Side-chain replacements in a minibinder against an EfeO-type cupredoxin-like domain

This site mixes exposed hydrophobic side chains with polar and charged ones, across strands and adjoining loops, so a binder must cover the former without stranding the latter. It belongs to the EfeO-type cupredoxin-like domain-containing protein of Ammoniphilus oxalaticus. All structures and binding outcomes here are computed from modeled complexes, not measured.

Target sequence: MEAAQPKIIVMSEQGFIPQQMAFKKGAQVELIVHNQGKLARRFVIPGFAVTSPFLMEGEMASIRFIPNQTGSFPIQGATSHTAEDPLIGSFVITE

Starting binder, 89 residues: MIVTEKDAKIYDNLDKEPGLAPFAFLDGVDGDTSLFALAKKVSEDSDEFYVRLYEITKNDVEVKKVAKVKGLAEARKAMLKLMNEYLNQ

The predicted pose of the binder on its target:
């Protein structure tokens, strides 16, 4: 049984790349999150209770989840630095 | 241009994931463009890997090349091979 192709999302200095991604409800997603920015950041999808470890510059994490609701869900690249806003993007889940 | 392991940044935090291999990353190829190669086992019990080359631009990530190889050593070589093929085509 062949594994699904991983999807890549990048946390960059300028934001998420891509800023929006689409997935099918009920299909397992294998997501690789890569931090190209200078600040350590944690990837978060609040709507699916998904959280990565803090990723330093150059690091990445593999996240697997199954989206169980359709809709548009915010994603965040959260930082511990109080002066810095999180990166913001979205995942769109369709039938 | 010839890309070697000395030119590529290797990210080790994924080396413990089942079926993933450490990968090569080459930054700044054409201004804001980066290349990302990832090897993943075809299945948990397989000794074969899919090796995929992703191009990261300012706004998008796209798969540009795919290869299937046998063994981790061949997968690591394929990561650089795909980068060089893409850069010199």

The starting binder lays its strands against target I8, V10 and M60, and forms salt bridges from its K40 to target E30 and its E17 to target R64. Each mutant is built on and compared with the incumbent, the best design so far. Residues belong to the binder unless marked as the target's.

The short version for Y to W at position 54, N to D at position 59 and D to E at position 60 is that binding is likely worse. Y54, on strand 4, hydrogen-bonds to the backbone of target P6 and rests against target I8. W54 lacks the hydroxyl and, in a different pose, meets target D85 and I88 instead. The two loop residues trade faint contact around target I17 for faint contact with target Q19.

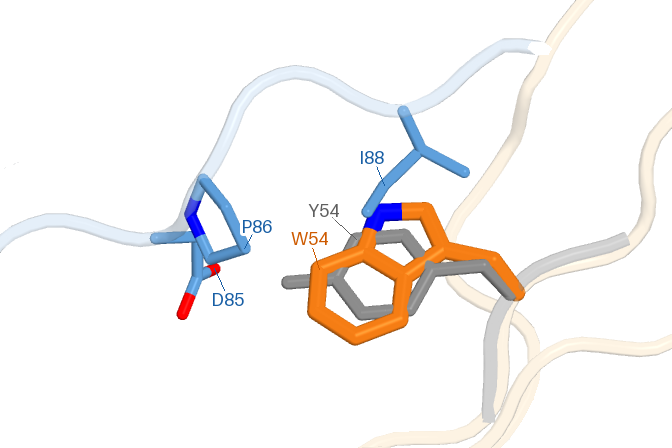
Y to W at position 54 near target D85, P86 and I88, with the old binder overlaid on the new pose (old side chain gray, new orange, target residues blue). These views use one predicted model apiece and draw its polar contacts as dashes; the discussion ignores those that don't recur across predictions.

Consider S to W at position 43 with I to M at position 56. Predicted affinity falls sharply. Loop residue S43 only grazes target M1, whereas I56, on strand 4, covers target V10 and I17. The mutant cannot be placed reliably, so neither the added bulk nor the lost branching can be singled out.

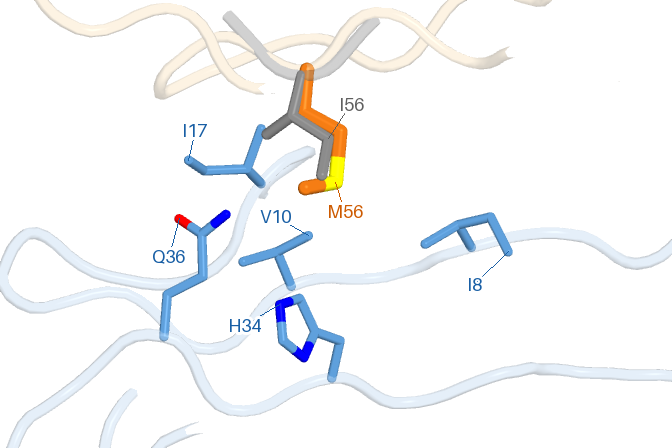
I to M at position 56, overlaid on the earlier pose near target I8, V10 and I17.

With K to R at position 40 and Y to R at position 54 installed, the binder is expected to be far inferior. Again no dependable pose emerges. R40 keeps the charge that pairs with target E30, but is larger and may crowd the similarly charged target R64. R54 would put a charge beside hydrophobic target I8.

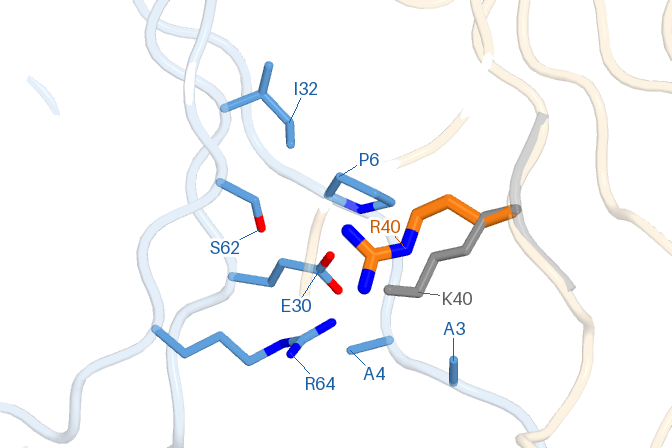
K to R at position 40, overlaid on the earlier pose near target P6, E30 and R64.

The mutant with V to G at position 42 and S to P at position 43 is predicted to bind about as well as the incumbent. This loop leaves the target, giving up the backbone hydrogen bond from V42 to target A3. As the pose shifts, other contacts go, including K40 against target E30, but F23, F25 and I56 gain target H34, V10 and I8 respectively, which may compensate.

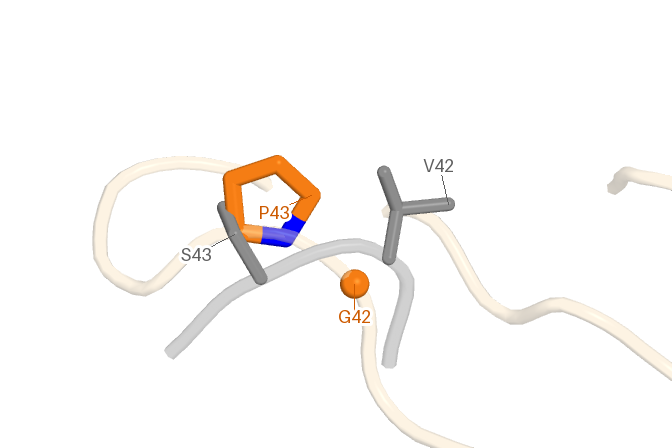
V to G at position 42 and S to P at position 43, with the old binder overlaid on the new pose and no target residue close enough to draw.

For P to G at position 22, F to M at position 25 and F to M at position 36, the likely result is no change in binding. Loop position 22 makes no lasting contact either way. On strand 2, residue 25 moves from target Q36 to H34, and on strand 3, M36 adds target M60 to the existing contact with target I8. The flexible methionines appear to rearrange the packing without improving it.

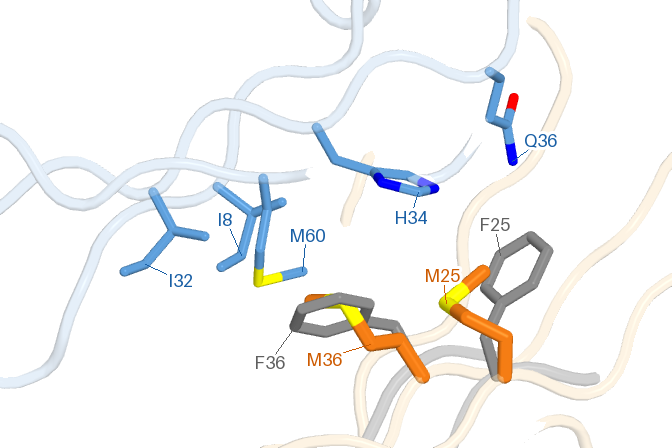
F to M at positions 25 and 36, with target I8, H34, Q36 and M60.

Consider F to I at position 36 with R to Y at position 52. Predicted affinity rises, and this mutant becomes the incumbent. F36 reaches only target I8, but the compact, branched I36 also meets target H34 and M60. On strand 4, Y52 keeps the contact with target Q5 and adds target P6, a natural partner for an aromatic ring. K40 also sits clear of target R64 in this model. Either replacement could supply the gain.

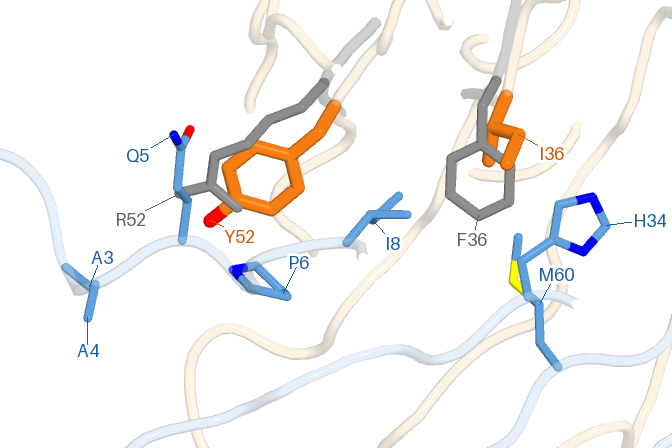
F to I at position 36 and R to Y at position 52, with target Q5, P6, I8, H34 and M60.

With D to L at position 27, N to K at position 59 and V to L at position 63, the binder is expected to be far superior, and all three are carried forward. Their own contacts do not explain this: position 27, on strand 2, stays off the target, position 59 still brushes target I17 and P18, and position 63, on strand 5, loosens its contact with target Q5. The benefit may be indirect, since L26 now lies against target H34, K40 reaches target A3, and V42 regains its backbone hydrogen bond to that alanine.

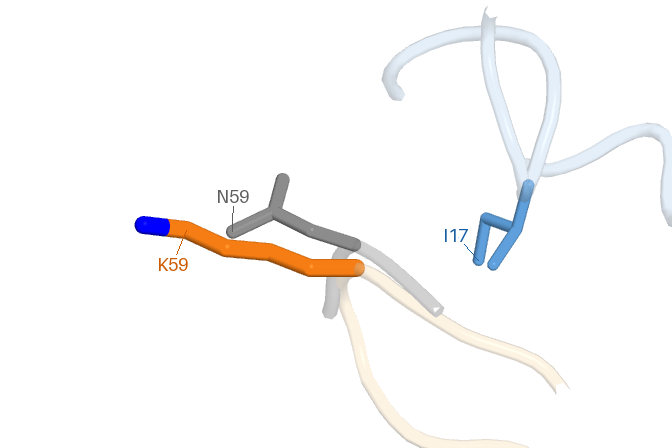
N to K at position 59, beside target I17.

The mutant with L to W at position 14 and Y to T at position 54 is predicted to bind worse than the incumbent. Loop residue L14 covers target M60 and A61, but the larger W14 finds no stable contact. T54 still touches target I8 but loses the hydrogen bond to target P6, probably because it is too short. The pose shifts, bringing L20 and F23 in while separating I36 from target I8.

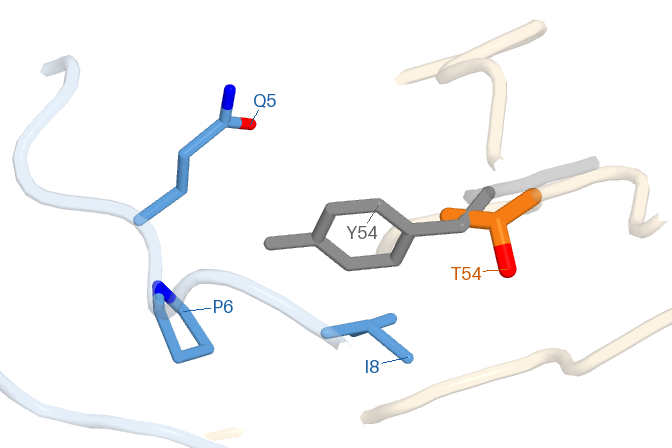
Y to T at position 54, with target Q5, P6 and I8.

For L to I at position 20, A to G at position 24 and Y to V at position 54, binding is likely far worse. Positions 20 and 24, in a loop and strand 2, have only marginal contacts to lose, although glycine may destabilize the strand. V54 keeps target I8 but has no hydroxyl for target P6. In the shifted pose, L14 leaves target M60 and A61, and L26 leaves target H34.

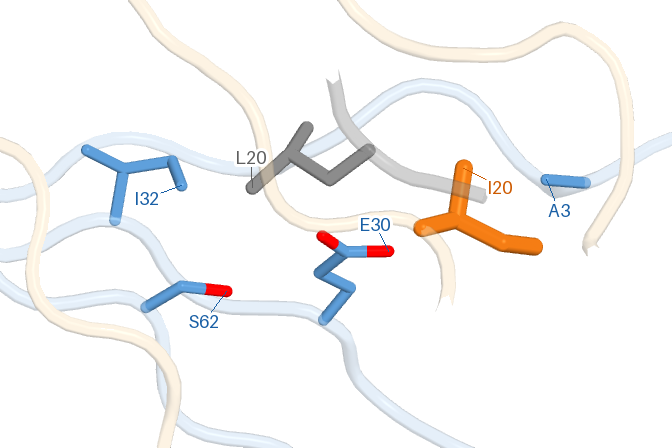
L to I at position 20, with target A3, E30, I32 and S62.

Consider L to R at position 20 with L to F at position 26. Predicted affinity drops. R20 brings a positive charge near target R64, where repulsion is plausible. On strand 2, L26 fits against target H34 and M60, whereas the bulkier F26 only skims target H34 and Q36.

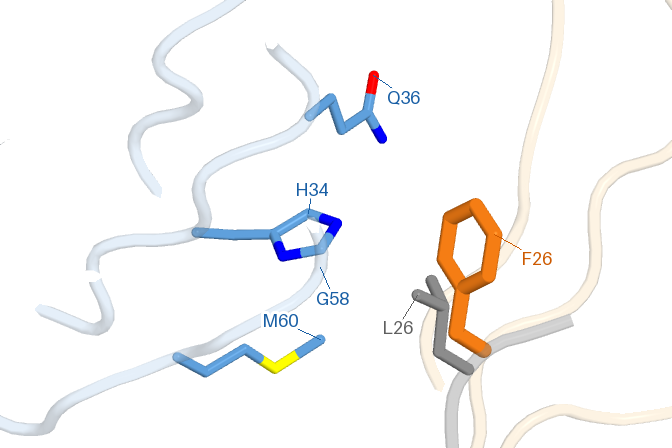
L to F at position 26, with target H34, Q36 and M60.

With E to V at position 17 and I to M at position 36, the binder is expected to be inferior. V17 touches target S62 and R64 but cannot form the salt bridge that E17 makes from this loop. M36 keeps the partners of I36, though L38 loses target I8 and L14 loses target A61. The missing charge pair is the most visible candidate cause.

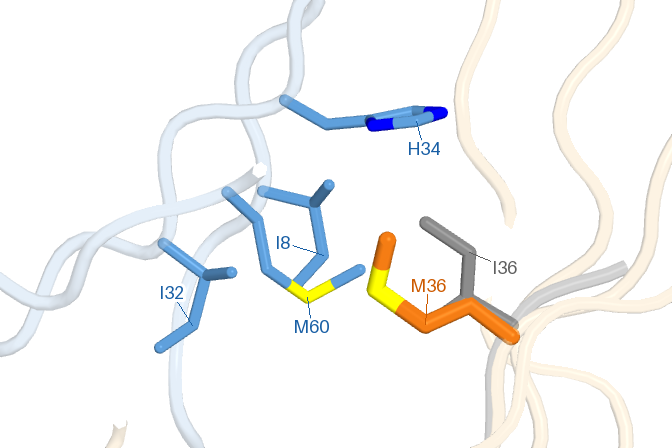
I to M at position 36, with target I8, I32, H34 and M60.

The mutant with E to N at position 17, S to I at position 34 and I to F at position 36 is predicted to bind far worse than the incumbent. Neutral N17 leaves target R64 for S62. On strand 3, I34 cannot make the hydrogen bond of S34 to target Q36, and F36 keeps target I8 and M60 but misses H34. Polar pairing and packing deteriorate together, so their shares are unknown.

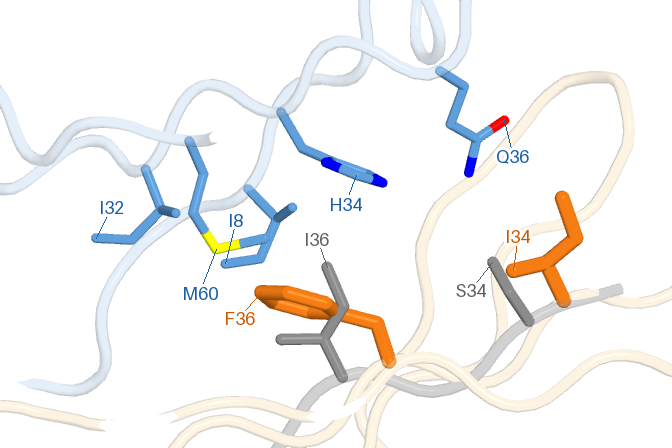
I to F at position 36 and S to I at position 34, with target I8, H34, Q36 and M60.

For E to V at position 17, P to E at position 18 and K to G at position 58, binding is likely worse. E18 preserves the backbone hydrogen bond of P18 to target R64, but its acid does not take over the salt bridge lost at position 17, suggesting that placement of the charge matters. Loop position 58 remains in slight contact with target I17.

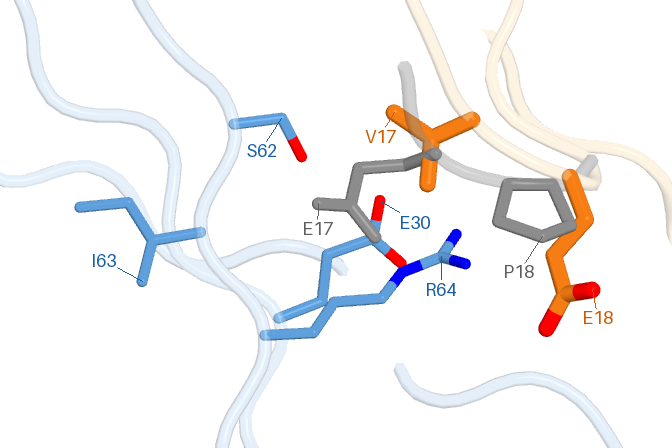
E to V at position 17 and P to E at position 18, with target E30, S62 and R64.

Consider Y to L at position 50, K to R at position 59 and L to V at position 63. Predicted affinity is essentially unchanged, and the incumbent stays. Position 50, on strand 4, gives up only a light touch on target E2, while the other two keep their faint contacts and R59 conserves the charge. L26 loses target H34, so that contact alone seems not to be decisive.

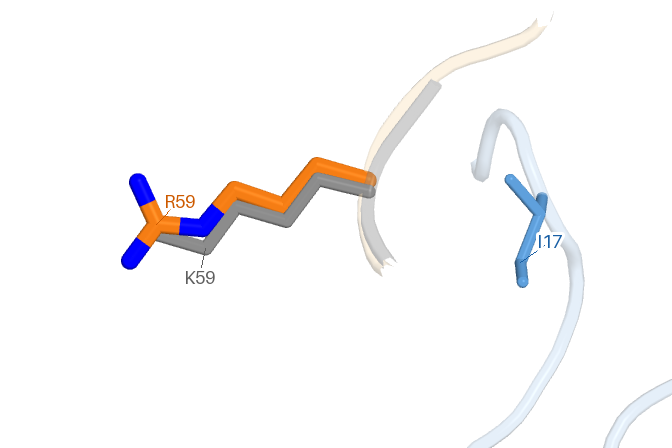
K to R at position 59, beside target I17.

With L to I at position 26, Y to A at position 50 and L to A at position 63, the binder is expected to be inferior. The contacts offer little explanation: I26 retains target H34 and M60, and the other positions are peripheral. Since leucine and valine appear tolerated at 50 and 63, the alanines may remove too much support from the binder's own sheet.

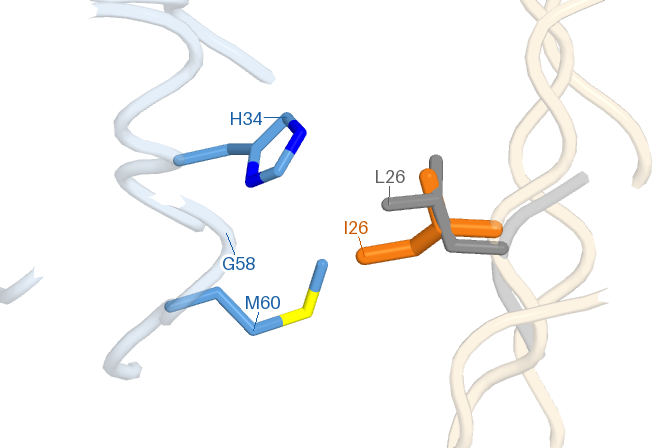
L to I at position 26, with target H34, G58 and M60.

The mutant with K to N at position 59 and M to Y at position 79 is predicted to bind far worse than the incumbent. N59 brushes target I17 and P18 as K59 does, and position 79, in helix 1, stays off the target. Yet the pose shifts and L26 leaves target H34. The lost charge or a disturbed fold could be responsible, but the contacts do not say which.

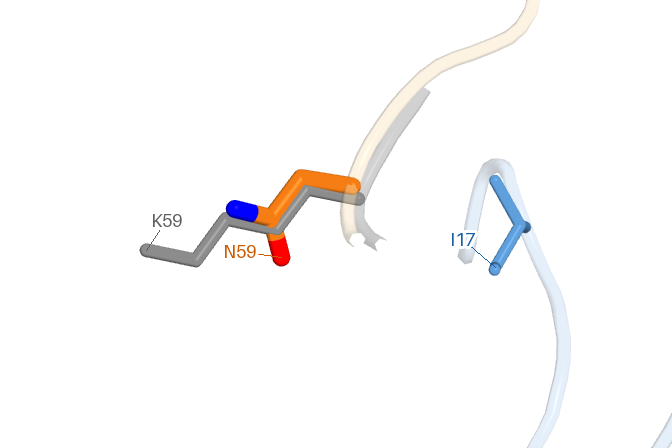
K to N at position 59, beside target I17.

The best design overall carries L27, I36, Y52, K59 and L63. Its modeled interface is confident, and it is predicted to bind far better than the starting binder.

Final sequence: MIVTEKDAKIYDNLDKEPGLAPFAFLLGVDGDTSLIALAKKVSEDSDEFYVYLYEITKKDVELKKVAKVKGLAEARKAMLKLMNEYLNQ

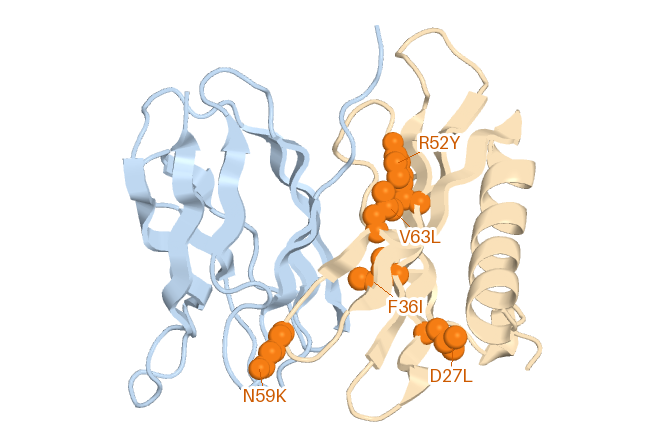
The final complex, with the target pale blue, the binder pale orange and side chains that differ from the start as orange spheres.

The predictions favor moderately sized aliphatic side chains over the target's strands: I36 and L26 against target H34 and M60, L14 against target M60 and A61, and I36, L38, I56 and V61 across target I8, V10 and I17. Tyrosines suit the margins, with Y11 hydrogen-bonded to the backbone of target G58, Y52 against target P6, and Y54 both covering target I8 and bonding to the backbone of target P6. The favored polar pairs are E17 with target R64, K40 with target E30 (despite the nearby target R64), and S34 with target Q36. A positive charge at position 59 also accompanies the best predictions, for reasons the contacts leave open.

The predictions argue against replacing Y54, neutralizing E17, placing large aromatics at 14, 26 or 36, and adding positive charge near target R64. Every mutant combines replacements, so these preferences are inferred from the combinations and are not isolated effects.